A tryptophan on a β-strand, with a tyrosine beside it, was the most distinctive residue of this site on CutA1, a bacterial divalent ion tolerance protein. Several glutamates lay nearby, and the site continued across two loops to a helical patch of valine, leucines and an arginine. The binder was a nanobody, numbered here sequentially along its chain rather than by an antibody scheme. All structures and effects on binding were computed, not measured.

Target sequence: MTPYIQVVTTVADRTVAERLAAHLLEQRLAACVQITPCTSWYRWQGAIEQGEEMVCTVKSRRDLFPELCRAVRALHPYEVPEILASPVVDGGESYLHWLEQELRPAKED

Starting nanobody: EVQLVESGGGLVQPGGSLRLSCAASGFKFAFSGMHWVRQAPGKGLEWIGRIDVSGKTDYAPSLKSLVTISRDNSKNTLYLQMNSLRAEDTATYYCVRERYYGLHYELGHWGQGTTVTVSS

Predicted complex (target, then binder):
């Protein structure tokens, strides 16, 4: 089990996804944000609906999640945004080293 | 607190032009689509148009050649330019932000409006 996480959040508009990604990278709350188009199927007012969204997959570290979640909530246009963290069980050593370099330093306290 | 404050209304002669502004605060303006809606005295609400987060606009067909919606995200301000004004354009003009529930939205928060009177 690594200290790293992947966080998923979804928005309707590519422009919003790009602004979110830029902010998280600028704040070093993310090392990388991948933006992927998707079709979402969901229940809405008693019916099954579908629509196009952008999935943001955020590479981060577990200790950063509270601030990452606050940053996403502050910028996310949805009243109830998807913000889900999954643990990174294992990863390539050089990639995980790069993640650590690009994220906010961990506190040693 | 979400606040939308319209300004720039007043008395204008037929054929004139007017630019309305809407100052936004209390939310991330750049991440919301915005609308202009008007209500003539004694009439129902009439949708004027919309501008999305990317700056794309969509207008009521009857108004498309007469109005322009723009936004300045650095000033948190929405604009409505109206040209070739007629007496029928006399109304209270509201700016409105979108509130999102996933891919769905509603017109969530309304300003108090600014009144435009077109009269000679």
């Amino acid at each position: 089990m690594t200290p790293y996480i992947q966080v998923v959040t979804t928005v309707a508009d590519r422009t919003v996804a790009e602004r979110l990604a830029a902010h998280l990278l600028e704040q070093r709350l993310a090392a990388c944000v991948q933006i992927t188009p998707c079709t979402s199927w969901y229940r809405w007012q008693g019916a099954i609906e579908q629509g196009e969204e952008m999935v943001c997959t955020v590479k981060s570290r577990r200790d950063l999640f509270p601030e990452l979640c606050r940053a996403v909530r502050a910028l996310h246009p949805y009243e109830v945004p998807e913000i889900l963290a999954s643990p990174v069980v294992d990863g390539g050593e050089s990639y995980l080293h790069w993640l650590e370099q690009e994220l906010r330093p961990a506190k040693e306290d | 607190e979400v606040q939308l404050v319209e300004s720039g209304g007043g008395l204008v002669q037929p054929g004139g032009s007017l630019r309305l502004s809407c100052a936004a605060s209390g939310f991330k303006f750049a991440f919301s689509g915005m609308h202009w809606v008007r209500q003539a005295p004694g009439k129902g609400l009439e949708w004027i148009g919309r501008i999305d987060v990317s700056g794309k606009t969509d207008y009521a067909p009857s108004l498309k050649s007469l109005v322009t919606i723009s936004r300045d995200n650095s000033k948190n301000t929405l604009y409505l330019q109206m040209n070739s004004l007629r007496a029928e354009d006399t109304a209270t003009y509201y700016c409105v932000r979108e509130r999102y529930y996933g891919l769905h939205y509603e017109l969530g928060h309304w300003g108090q409006g600014t009144t435009v009177t077109v009269s000679s």

In the starting model, the nanobody's F31 in CDR1 lay against target V16, R19 and L75, and its V53 in CDR2 met target D13, V16 and R19. CDR3 reached from the target's P77–E79 loop to the strands bearing Y42, W44 and E53. Each step mutated the incumbent, meaning the best design so far, and was compared with it.

Step 1 changed Y to T at position 100 and G to P at position 102, and predicted binding was reduced. In the incumbent, Y100 rested on target P77 and Y78 and shared a backbone hydrogen bond with E79, while G102 only grazed Y78. The variant could not be placed reliably. Proline may have restricted the shape of CDR3, but its effect could not be separated from that of threonine.

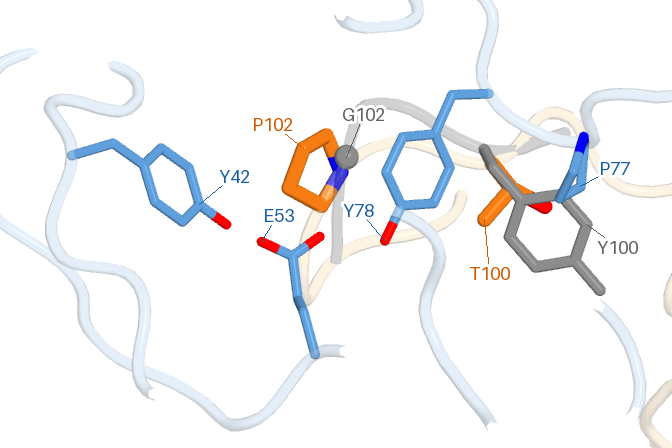
Y to T at position 100 and G to P at position 102, with old side chains gray, new ones orange, and target Y42, E53, P77 and Y78 blue. These views use one predicted model apiece and draw its polar contacts as dashes; the text counts only contacts that most of the models share.

Step 2 combined V to Y at position 53, Y to K at position 101 and H to R at position 104, and came out behind in the prediction. The nanobody's V53 had fitted against target D13 and V16, its Y101 against W44 and E79, and its H104 against Y42 and W44. With two loops altered and no trustworthy pose, no single cause could be identified.

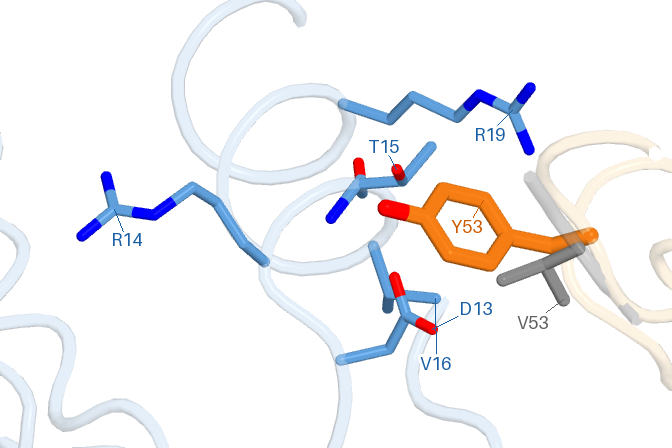
V to Y at position 53, overlaid on the earlier pose near target D13, T15, V16 and R19.

In step 3, H to M at position 104 was predicted to be harmful. The histidine had hydrogen-bonded to target Y42 and leaned on both Y42 and W44. Methionine offers neither a ring nor comparable hydrogen bonding, a plausible explanation that the variant's uncertain pose could not confirm.

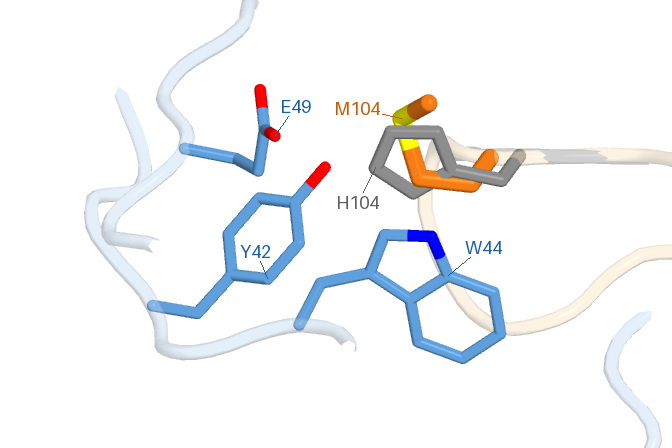
H to M at position 104, beside target Y42, W44 and E49.

Step 4 made S to N at position 54 and Y to K at position 100, leaving predicted binding about unchanged. The serine, in CDR2, had scarcely reached target T15, and the tyrosine had covered target P77 and Y78. The new contacts were unresolved, but the result hinted that position 100 could do without a ring. The incumbent stayed.

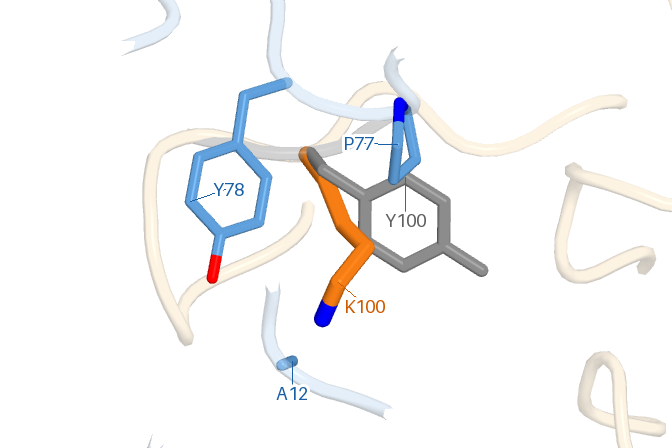
Y to K at position 100, with target A12, P77 and Y78.

With V to A at position 53, Y to R at position 101 and L to E at position 103 in step 5, computed binding went down. The nanobody's L103 had sat among target A12, Y42, G51 and E53, where a glutamate might be repelled by E53. Alanine also offered less surface to target V16, and arginine replaced a ring next to target W44. Without a dependable pose, all of these remained possible causes.

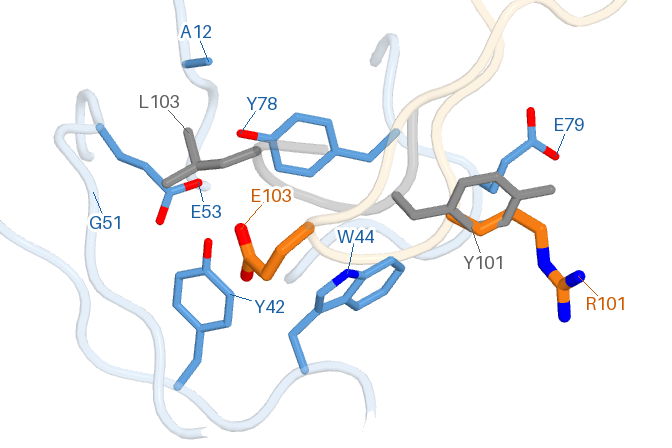
L to E at position 103 and Y to R at position 101, overlaid on the earlier pose with target Y42, W44, E53 and E79.

Step 6 changed K to E at position 28, and the modelled interaction got stronger. This CDR1 residue touched target L75 both before and after, and the glutamate formed no salt bridge, so its contacts did not explain the gain from reversing the charge. The E28 variant became the incumbent.

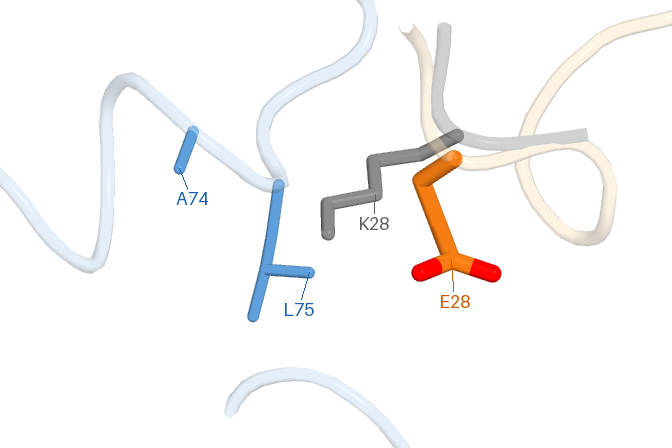
K to E at position 28, next to target A74 and L75.

Step 7 brought Y to R at position 100, G to R at position 102 and H to Q at position 104, a set predicted to be harmless but of no clear benefit. The new R102 lay along target Y42 and Y78, hydrogen-bonded to S40 and formed a salt bridge with E53. However, R100 lost target P77, Q104 kept a hydrogen bond to Y42 but no longer packed against it, and the nanobody's R99 lost its salt bridge to E79. Gains and losses may have cancelled, and the set was not kept.

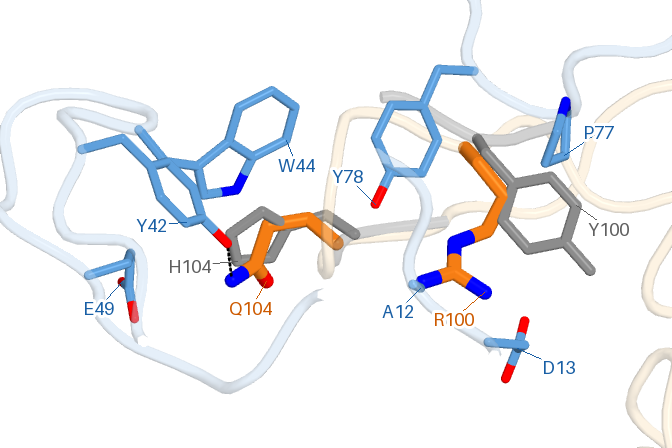
Y to R at position 100 and H to Q at position 104, among target Y42, W44, E49, P77 and Y78.

After Y to W at position 100, L to H at position 103 and H to R at position 104 in step 8, the modelled interaction got weaker. The incumbent's Y100 had met target P77 and Y78, its L103 had nestled by G51 and E53, and its H104 had hydrogen-bonded to Y42 and E49. Bulkier or more polar replacements may have fitted poorly, although no reliable structure emerged to show it.

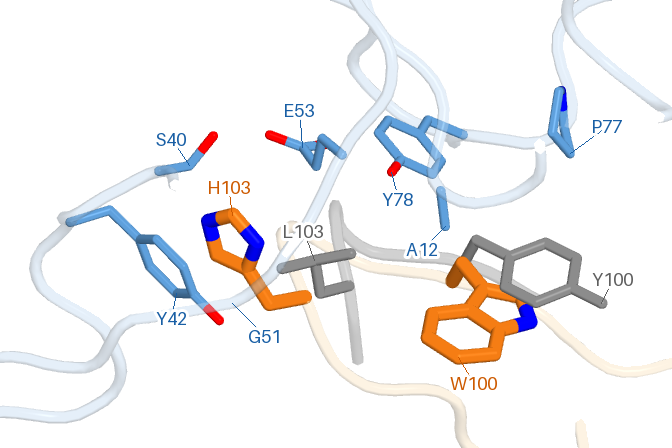
L to H at position 103 and Y to W at position 100, overlaid on the earlier pose with target Y42, G51, E53, P77 and Y78.

Step 9 joined A to G at position 30, Y to Q at position 100 and G to R at position 102, and predicted binding was improved. Where A30 had only brushed target R19 in the incumbent, G30 made a backbone hydrogen bond to it. Q100 preserved the tyrosine's contacts, including the backbone bond to target E79. R102 stretched across target Y42 and Y78 to pair with E53, an arrangement suited to a long side chain with a flat, positive tip.

Elsewhere, the nanobody's F31 gained target L20, while its R99 lost the E79 salt bridge and its H104 lost the Y42 hydrogen bond. Arginine at 102 had also appeared in step 7 without a net gain, so it could not take the credit alone. All three mutations were carried forward.

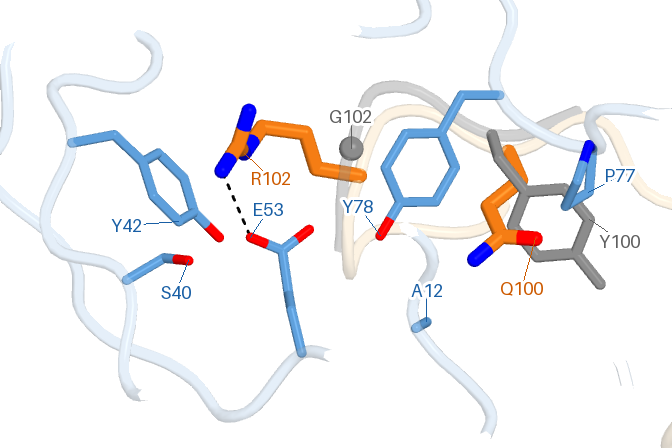
Y to Q at position 100 and G to R at position 102, facing target Y42, E53, P77 and Y78.

Step 10 paired E to A at position 28 with S to F at position 32, and came out ahead in the prediction. Alanine still touched target L75. The serine had made no lasting contact, whereas F32 settled on target P77, which the nanobody's Q100 no longer covered. Aromatic rings pack well on proline, so this may have contributed, as may new hydrogen bonds from S54 to target T15 and from R102 to target S40. Both mutations entered the incumbent.

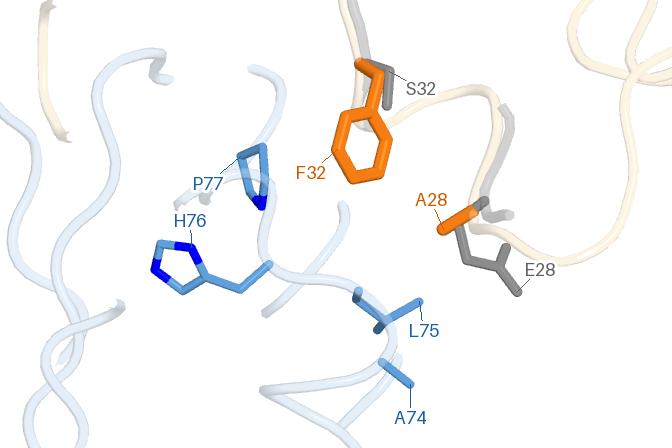
E to A at position 28 and S to F at position 32, along target A74, L75, H76 and P77.

In step 11, R to Y at position 97, Q to Y at position 100 and Y to K at position 101 were together predicted to be harmful. Position 97 lost a marginal contact with target E79, Y100 regained target P77, and K101 still lay against target W44 and E79. The nanobody's R99 recovered its salt bridge, but the hydrogen bonds to target T15 and S40 disappeared. These mixed changes gave no clear explanation.

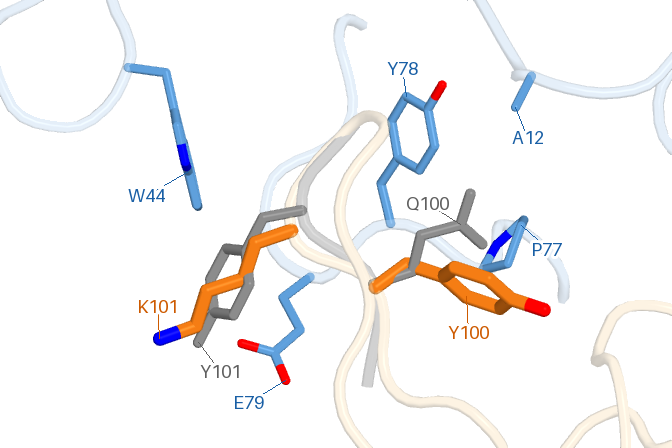
Q to Y at position 100 and Y to K at position 101, near target W44, P77, Y78 and E79.

Step 12 changed F to R at position 31 and R to L at position 102, and computed binding went down sharply. F31 had occupied the patch formed by target V16, R19, L20 and L75. The arginine left it for target H76, and the nanobody's A28 and F32 lost their contacts too. In CDR3, L102 retained target Y42 but gave up S40, Y78 and the E53 salt bridge. The large drop probably reflected disruption of both hydrophobic packing and charge pairing, in unknown shares.

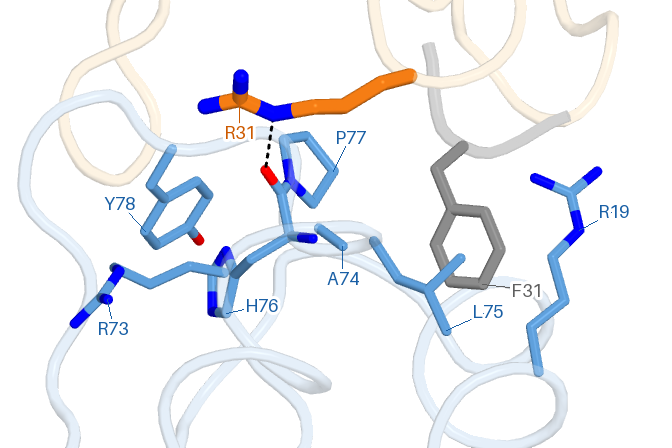
F to R at position 31, with target R19, L75, H76 and P77.

Step 13 tried G to T at position 30 with R to H at position 102, and the pair fell behind in the prediction. T30 kept the backbone hydrogen bond to target R19 and added packing there. H102 touched only target Y42. Being shorter than arginine and mostly uncharged, histidine seemed the likelier cause, since the links to target S40, E53 and Y78 were gone.

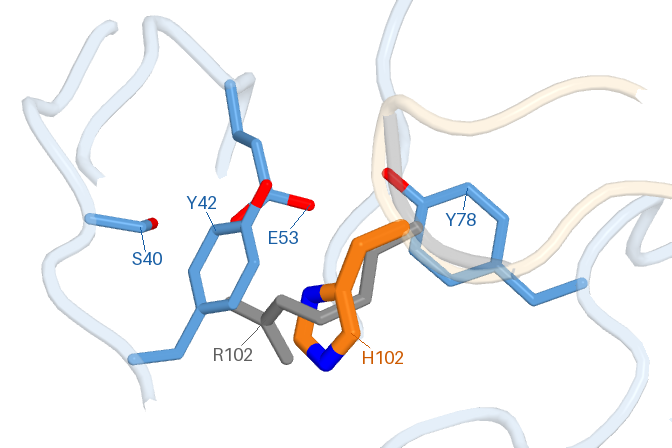
R to H at position 102, beside target S40, Y42, E53 and Y78.

For S to P at position 54 and R to Y at position 99, in step 14, predicted binding was reduced. Proline traded the serine's hydrogen bond to target T15 for contact with D13, and the neighboring V53 lost both target D13 and its backbone bond to R19. Y99 lay against target E79 as the arginine had. This suggested a distortion of CDR2 by proline, though that mutation was not tested alone.

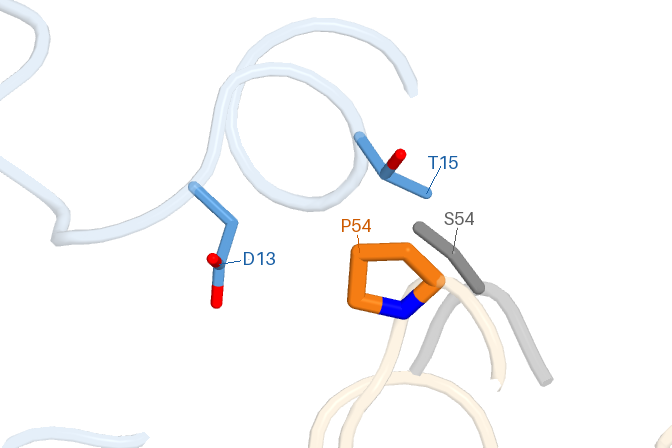
S to P at position 54, next to target D13 and T15.

Step 15 changed Y to E at position 101, and computed binding stayed about level. Glutamate held the contact with target W44 but not with E79, so the ring appeared dispensable here. The hydrogen bonds to target T15 and S40 also vanished, suggesting that neither was essential. The incumbent was retained.

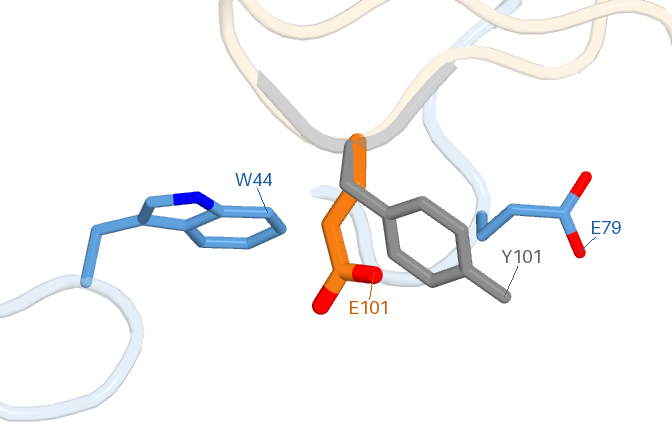
Y to E at position 101, with target W44 and E79.

Step 16 made R to Q at position 99 and R to K at position 102, and the modelled interaction weakened. Q99 still met target E79, and K102 kept target Y42, Y78 and the E53 salt bridge, missing only the S40 hydrogen bond. Step 15 had lost that bond at no clear cost, so the cause may instead have been the loss of arginine's flat head at 102 or of a positive charge near target E79.

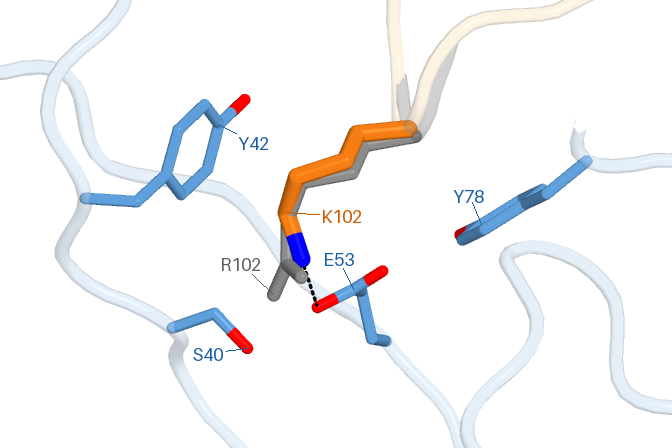
R to K at position 102, among target S40, Y42, E53 and Y78.

The best design overall was the incumbent from step 10, which came out far ahead of the start in the prediction and had a confidently modelled interface. It differed from the starting nanobody in carrying A28, G30, F32, Q100 and R102.

Final nanobody: EVQLVESGGGLVQPGGSLRLSCAASGFAFGFFGMHWVRQAPGKGLEWIGRIDVSGKTDYAPSLKSLVTISRDNSKNTLYLQMNSLRAEDTATYYCVRERQYRLHYELGHWGQGTTVTVSS

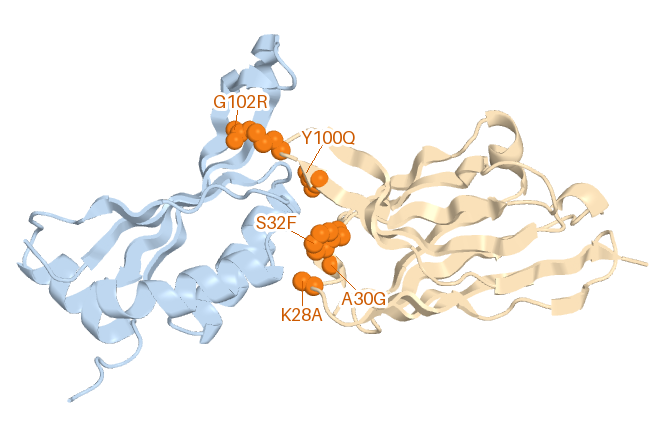
The final complex, with the target pale blue, the nanobody pale orange and the side chains that differ from the start as orange spheres.

Taken together, the predictions favored a binder that covered the helical patch with hydrophobic residues and met the strands with rings and a positive charge. In CDR1 this meant phenylalanine at 31 against target V16, R19, L20 and L75, and another at 32 on target P77. The backbones of G30 and V53 hydrogen-bonded to target R19. At 28, glutamate was preferred to lysine, and alanine served alongside F32. In CDR3 the favored residues were arginine at 102, spanning target Y42 and Y78 to reach E53, leucine at 103, and histidine at 104 beside target W44 and E49. Position 100, which bonded to target E79 through its backbone, accepted several side chains, and 101 accepted tyrosine or glutamate.

The predictions disfavored methionine at 104 on its own. The other warnings came from combined mutations and were less certain: a charge at 31, proline at 54 or 102, shorter replacements for arginine at 102, polar residues at 103, and positive residues at 101 or 104. The largest predicted loss came from giving up the binder's F31 and R102 together.